Q: The target is bis(5'-nucleosyl)-tetraphosphatase [asymmetrical] from Endomicrobiia.

Target sequence: MLKEFSCGAVVYKVESGQPVFLLVFSKRNGNWGFPKGHIESGETEKSAAKREIFEETGISEIEFVGNFRAEDTYIISGALKETKDKPVEKHSVYFLAKALIETEKYDVNEISEVAWFNKADAKNKLSFENQKKMLELANEAIIKTEGI

Starting minibinder: MTRTFSTEVLRKDTEDEARAAVDAVFSRPLDGDFPYDDDPNKTPIKMAAYYANDDGTWTVTIILSRVN

Predicted complex (target, then binder):
Amino acid sequence: MLKEFSCGAVVYKVESGQPVFLLVFSKRNGNWGFPKGHIESGETEKSAAKREIFEETGISEIEFVGNFRAEDTYIISGALKETKDKPVEKHSVYFLAKALIETEKYDVNEISEVAWFNKADAKNKLSFENQKKMLELANEAIIKTEGI
Amino acid sequence: MTRTFSTEVLRKDTEDEARAAVDAVFSRPLDGDFPYDDDPNKTPIKMAAYYANDDGTWTVTIILSRVN
Repeated sequence: MLKEFSCGAVVYKVESGQPVFLLVFSKRNGNWGFPKGHIESGETEKSAAKREIFEETGISEIEFVGNFRAEDTYIISGALKETKDKPVEKHSVYFLAKALIETEKYDVNEISEVAWFNKADAKNKLSFENQKKMLELANEAIIKTEGI
Repeated sequence: MTRTFSTEVLRKDTEDEARAAVDAVFSRPLDGDFPYDDDPNKTPIKMAAYYANDDGTWTVTIILSRVN
């Protein structure tokens, strides 16, 4: 079976003592998900995750926290030129990224397919059980890291 | 079609041990026949994560699923 590798993150901030999560809408698939993408030549997992966060959301001011690292593996239709429309074993790595957005930062919600959701709303927006499980794992780590 | 999950939580003394526990999960291929129909809710998944605890230990969570 063909294999693909992606890196990304669960991106969050804390509002009023609660985590809120950044999701991106995929126009290709018609669903919400975490920012991630294929690792490029010469990148570390974290440098790839940081690049994908910036490319998909416009956020560059993030901090990886909790020493959190998660992986999942599942089968999907391929997205690369060589794997397009074929079954692929997708391997994804996720870090936990705290957004350090300031008031003068670009508001991606006004011009892009991204939005912030509390946990309950993020869970409802995510279409797939692996994504919902990833959200729960990240939330557990956030609660510990933030002391909330 | 239904999906069932099992969850295992481990505590490790070092990051290297936590990472090894995660790597062991992903060293084996996904089990069983995969009905390929381009729906990720219909395929088995493996998930594993770790993070550091305040006391210097590491929590590892392993989630496995299968489609019935």

A: Every structure and binding outcome here is computed rather than measured.

Q: In round 1, is the L30D+N41D+M47L+W58Y variant predicted to bind less well than the starting design?

A: No, comparable binding is predicted, so the start remains the incumbent. Both new loop aspartates lose their predecessors' target contacts. Binder Leu47 trades target Asn130 for Leu137, and Tyr58 adds a hydrogen bond to target Asn67, possibly compensating.

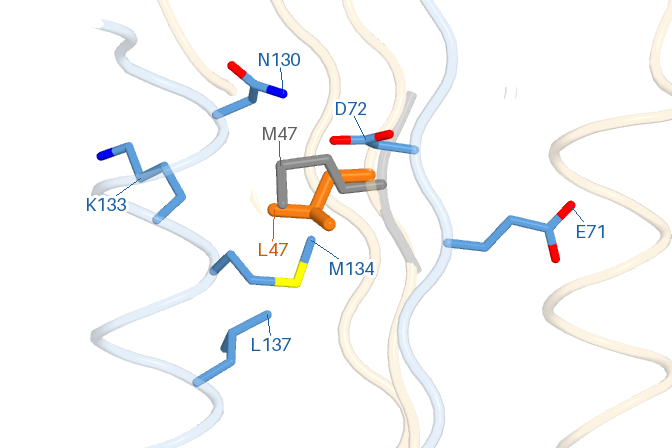
M47L near target Lys133, Met134 and Leu137, with the old side chain gray, the new orange and target residues blue. Dashes in these pictures mark polar contacts in a single prediction; the text counts only contacts that most of the models share.

Q: What is the expected outcome of F34A+P40S+P44R+Y51D?

A: Binding is expected to be impaired. The binder loop loses packing against target Tyr74, Ile75 and Phe128, while Arg44 only grazes the surface. In strand 2, Asp51 hydrogen-bonds to the target backbone but lacks tyrosine's reach to target Glu140 and Ala141.

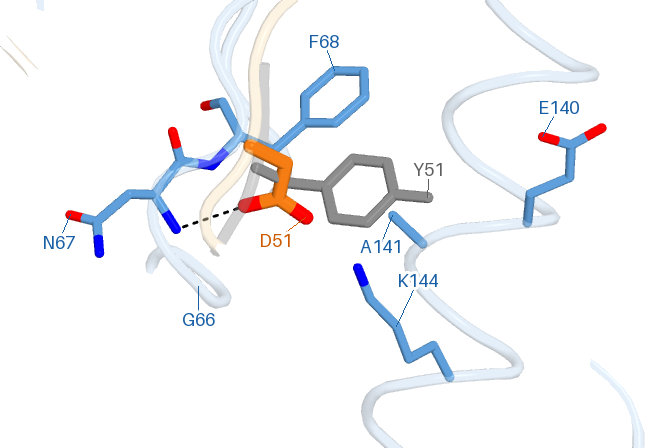
Y51D near target Phe68, Glu140 and Ala141.

Q: Would F5W+M47I be a step backward?

A: No, a predicted step forward, and the new incumbent. In strand 1, Trp5 lays a larger ring against the same target residues, Glu129 and Lys133. In strand 2, Ile47 keeps target Asn130 and Lys133 but leaves Asp72 and Met134. The broader ring or isoleucine's preference for strands may help; neither is tested alone.

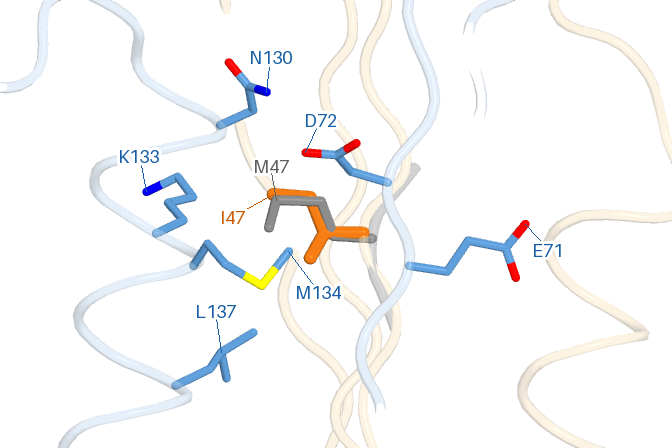
M47I near target Asp72, Asn130, Lys133 and Met134.

Q: Is weaker binding expected from V22F+K46R?

A: No, similar binding is expected, and the incumbent stays. From the binder helix, Phe22 reaches target Arg69, Ala70 and Glu71, while binder Arg19 loses its contact there. Arg46 preserves the backbone hydrogen bond to target Thr73.

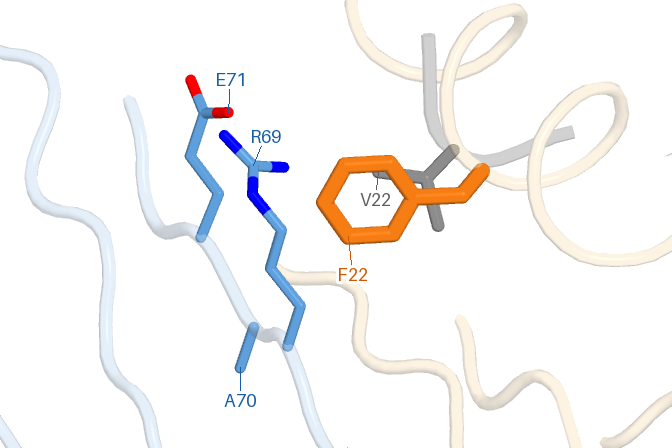
V22F beside target Arg69, Ala70 and Glu71.

Q: What is expected of L30V+K46R in round 5?

A: Predicted binding is comparable, so neither edit is kept. Binder Arg46 adds a salt bridge to target Glu89 and a hydrogen bond to Thr73. The shorter Val30 gives up packing on target Thr73 through Ile75, perhaps cancelling that gain.

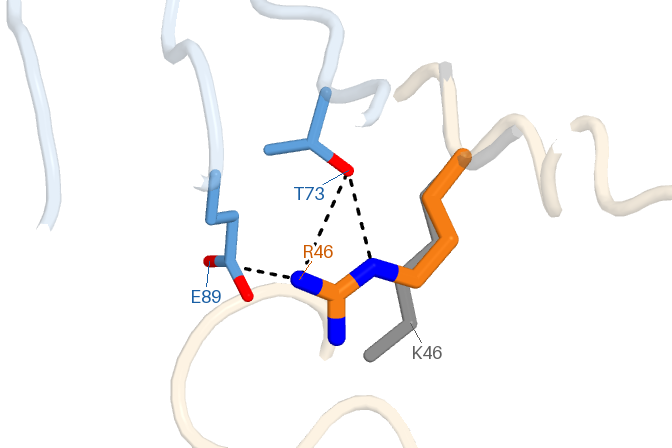
K46R with target Thr73 and Glu89.

Q: Would K46E+I47W set the binder back?

A: Yes, predicted binding worsens sharply. Binder Trp47 leaves target Asn130 and Lys133 for Asp72, Met134 and Leu137, suggesting it is too bulky for isoleucine's place. Glu46 keeps its backbone bond but may bring an unwelcome negative charge near target Glu89.

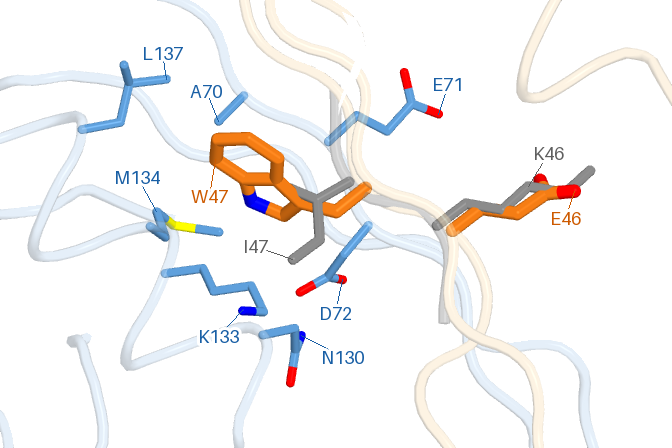
K46E+I47W with target Asp72, Asn130, Lys133 and Met134.

Q: Is weaker binding predicted with T43I+A49Q+T61L?

A: Yes, much weaker binding is predicted. Binder Gln49 puts a longer, polar side chain where alanine meets target Phe68 and Ala70, and loses the latter. In strand 3, Leu61 loses target Leu137. Loop residue Ile43 exchanges a hydrogen bond to target Ile75 for packing against Tyr74.

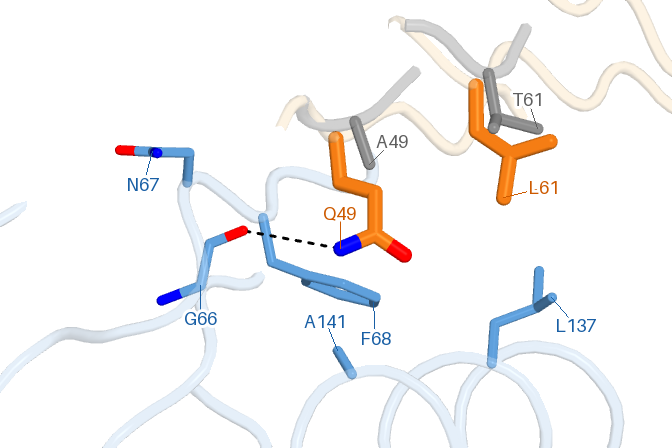
A49Q+T61L near target Phe68 and Leu137, with the old binder laid onto the new pose.

Q: How is V22A+A49I+Y51E expected to fare?

A: Modelled binding is severely impaired. Binder Glu51 loses tyrosine's packing against target Phe68, Glu140, Ala141 and Lys144, along with its hydrogen bond to Glu140. Ile49 gains target Leu137, and Ala22 loses only glancing contacts. As in round 2, an acid seems a poor substitute for the ring at 51.

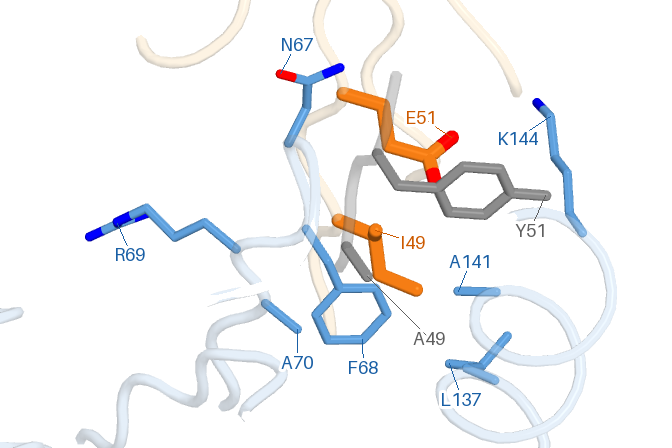
A49I+Y51E near target Phe68, Leu137, Ala141 and Lys144.

Q: Would R19E+L30F be a step backward?

A: No, the prediction is more like standing still, and the incumbent holds. Binder Glu19 removes a positive charge near target Arg69, but also the packing there. Phe30 covers target Thr73 through Ile75 as leucine does, though it loses Glu89.

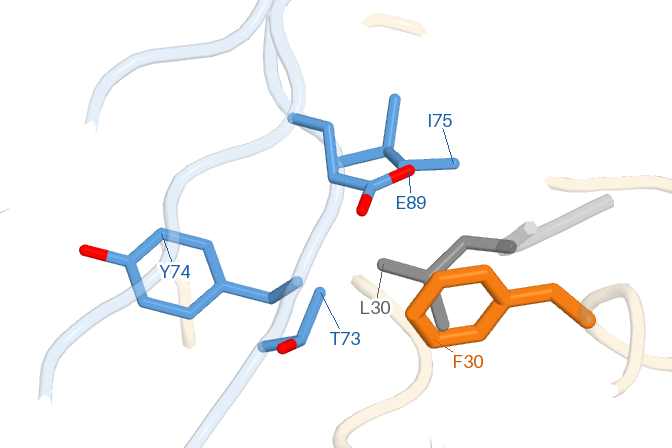
L30F with target Thr73, Tyr74, Ile75 and Glu89.

Q: In round 10, is the R19Q+Y36W+K46R variant expected to bind less well?

A: No, about equal binding is expected, and nothing carries forward. Binder Trp36 spreads onto target Ile76, Ser77 and Lys86, Arg46 again pairs with target Glu89, and Gln19 only brushes target Arg69. The added contacts do not explain the unchanged result.

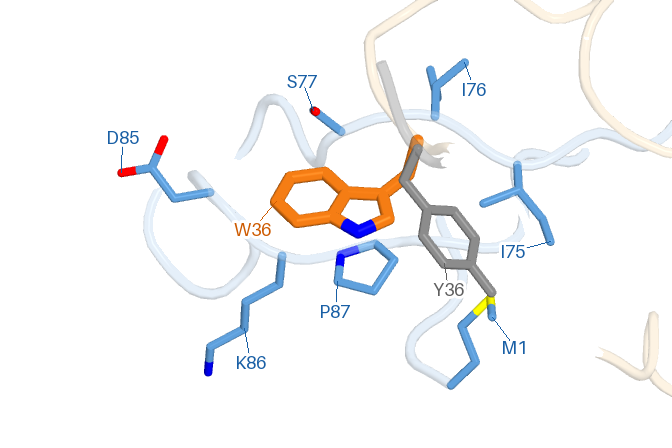
Y36W near target Ile75, Ile76, Ser77, Lys86 and Pro87.

Q: What is the expectation for I45S+K46W+A48Q+Y50K?

A: Weaker binding is predicted than for the incumbent. Strand 2 keeps its backbone hydrogen bonds, but Ser45 leaves target Asn130 for Tyr74. Lys50 replaces a ring resting on target Arg69 with a like charge. These side-chain changes may outweigh Trp46's new packing against target Thr73 and Ile75.

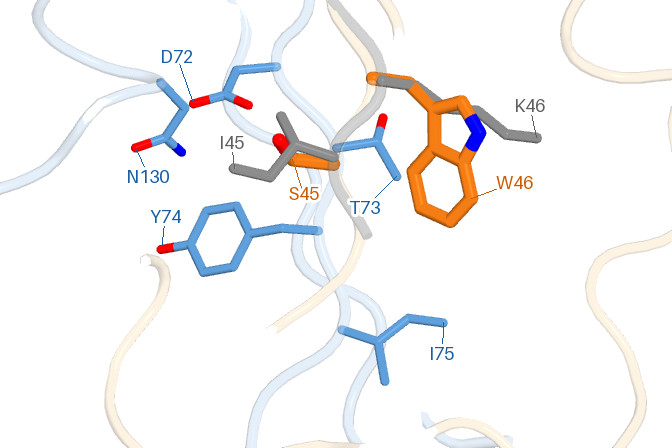
I45S+K46W near target Thr73, Tyr74, Ile75 and Asn130.

Q: Would F26Y+P40I+N53Y lose ground?

A: Yes, modelled binding worsens. Binder Tyr26 hydrogen-bonds to the backbone of target Glu71 but loses Asp72 and His91, while Tyr53 bonds to target Lys144. Ile40 keeps proline's partners, yet neighbouring Asn41 loses its bond to target Ser127. That also happens with P40S, so proline may help shape this loop.

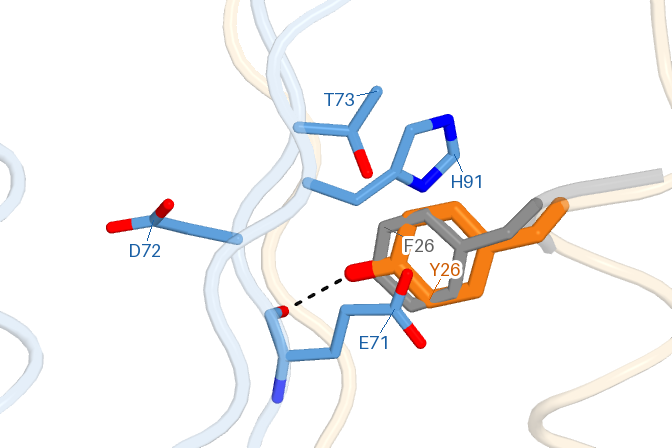
F26Y with target Glu71, Asp72, Thr73 and His91.

Q: Is poorer binding expected from W5Q+L30D+A48Y+A49W?

A: Yes, far poorer binding is expected, and the binder docks differently. Its Tyr48 pairs with the backbone of target Arg69 instead of Glu71, and Trp49 takes the patch that binder Tyr51 covers in the incumbent. Large rings replacing alanines may push the strand out of register. Binder Gln5 and Asp30 also lose packing.

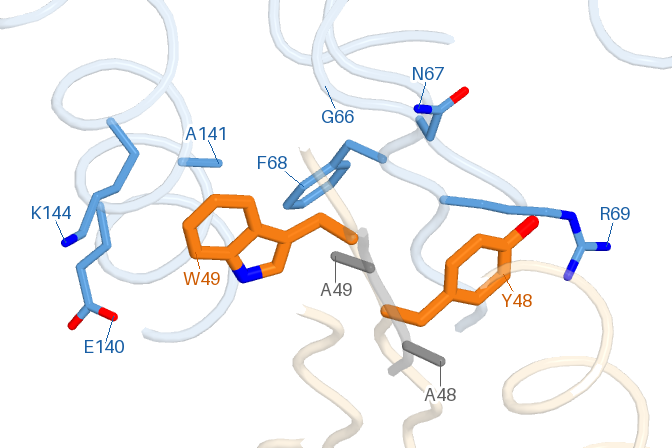
A48Y+A49W near target Phe68, Arg69 and Glu140, with the old binder laid onto the new pose.

Q: What outcome is expected for L30Y+D37S+T43V?

A: Binding is predicted to improve, and this becomes the incumbent. In the binder loop, Ser37 gains a backbone hydrogen bond with target Ser77, Val43 moves from target Ile75 to Tyr74, and Tyr30 rests on target Ile75 alone. The loop may sit better overall, but the new bond also appears in rounds without improvement, so it is not a sufficient explanation.

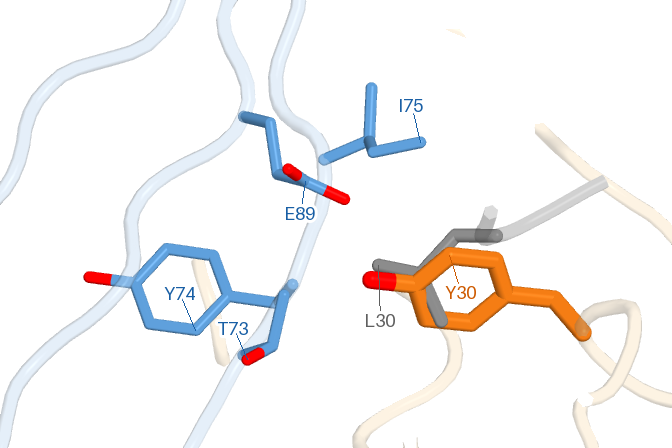
L30Y with target Thr73, Tyr74, Ile75 and Glu89.

Q: Would F26K+F34I+W58Y+I63L be a step backward?

A: No, a predicted step forward, and all four edits are kept. In the helix, Lys26 trades aromatic packing for a salt bridge with target Glu71. In strand 3, Tyr58 adds a hydrogen bond to target Asn67, and Leu63 keeps target Lys133 but loses Leu137. Ile34 still meets target Ile75. The polar pairings may help, although W58Y also features in the neutral round 1.

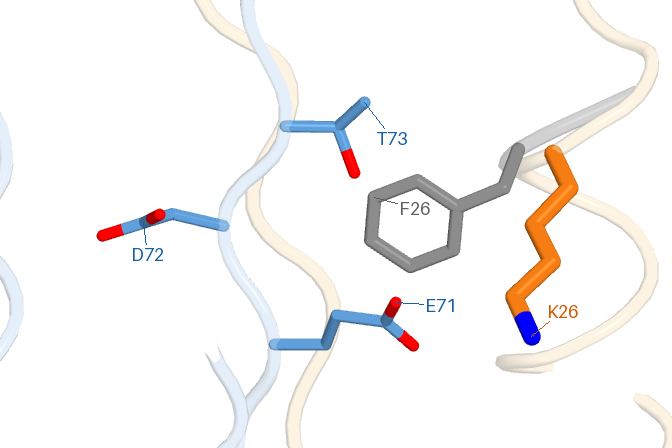
F26K beside target Glu71, Asp72 and Thr73.

Q: Is the R3Q+R19F+D33P+A52E variant predicted to bind less well?

A: No, comparable binding is predicted, so the incumbent stays. Binder Glu52 adds a hydrogen bond to target Asn67, but the salt bridges to target Glu45 and Glu71 disappear, perhaps offsetting it. Gln3 only skims target Glu129, and binder Pro33 makes no lasting contact.

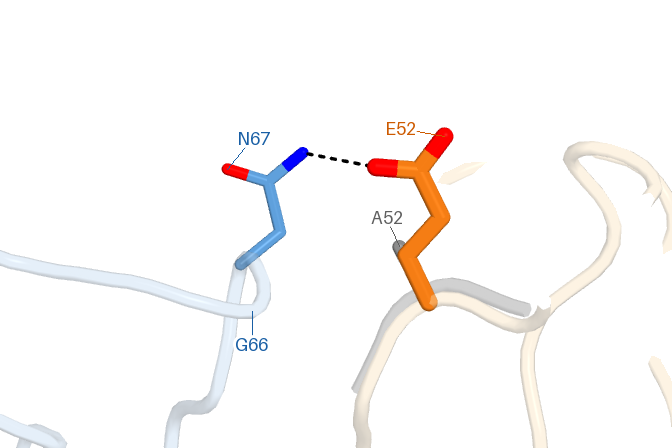
A52E beside target Gly66 and Asn67.

Q: Which design is best overall?

A: The one from round 15, predicted to bind far better than the start, with a confidently modelled interface. It carries F5W+F26K+L30Y+F34I+D37S+T43V+M47I+W58Y+I63L.

Final sequence: MTRTWSTEVLRKDTEDEARAAVDAVKSRPYDGDIPYSDDPNKVPIKIAAYYANDDGTYTVTILLSRVN

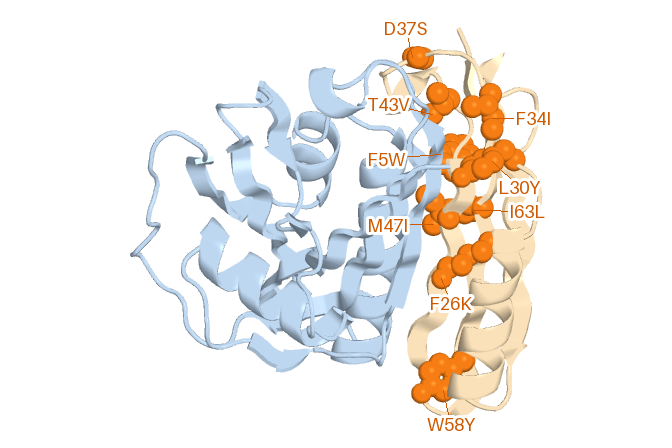
The final complex, with the target pale blue, the binder pale orange and side chains that differ from the start as orange spheres.

Q: What does this target want from a binder?

A: The predictions favor a strand whose backbone at binder positions 46, 48, 50 and 52 pairs with target Thr73, Glu71, Arg69 and Gly66. Along it they favor a medium hydrophobic side chain at 47, alanines at 48 and 49, and tyrosines at 50 and 51, the latter spanning target Phe68 and the nearby helix.

Around that strand, the favored binder sets Trp5 against target Lys133, Lys26 against target Glu71 and Tyr58 against target Asn67. Its loop covers target Tyr74 and Ile75 with aromatic or aliphatic side chains at 30, 34 and 43, bonds to the backbone of target Ser77, and retains its own Pro40.

Because the edits come in groups, each preference is an inference. Still, the predictions argue against an acid at 51, tryptophan at 47, larger residues at 48 or 49, and replacing the proline at 40.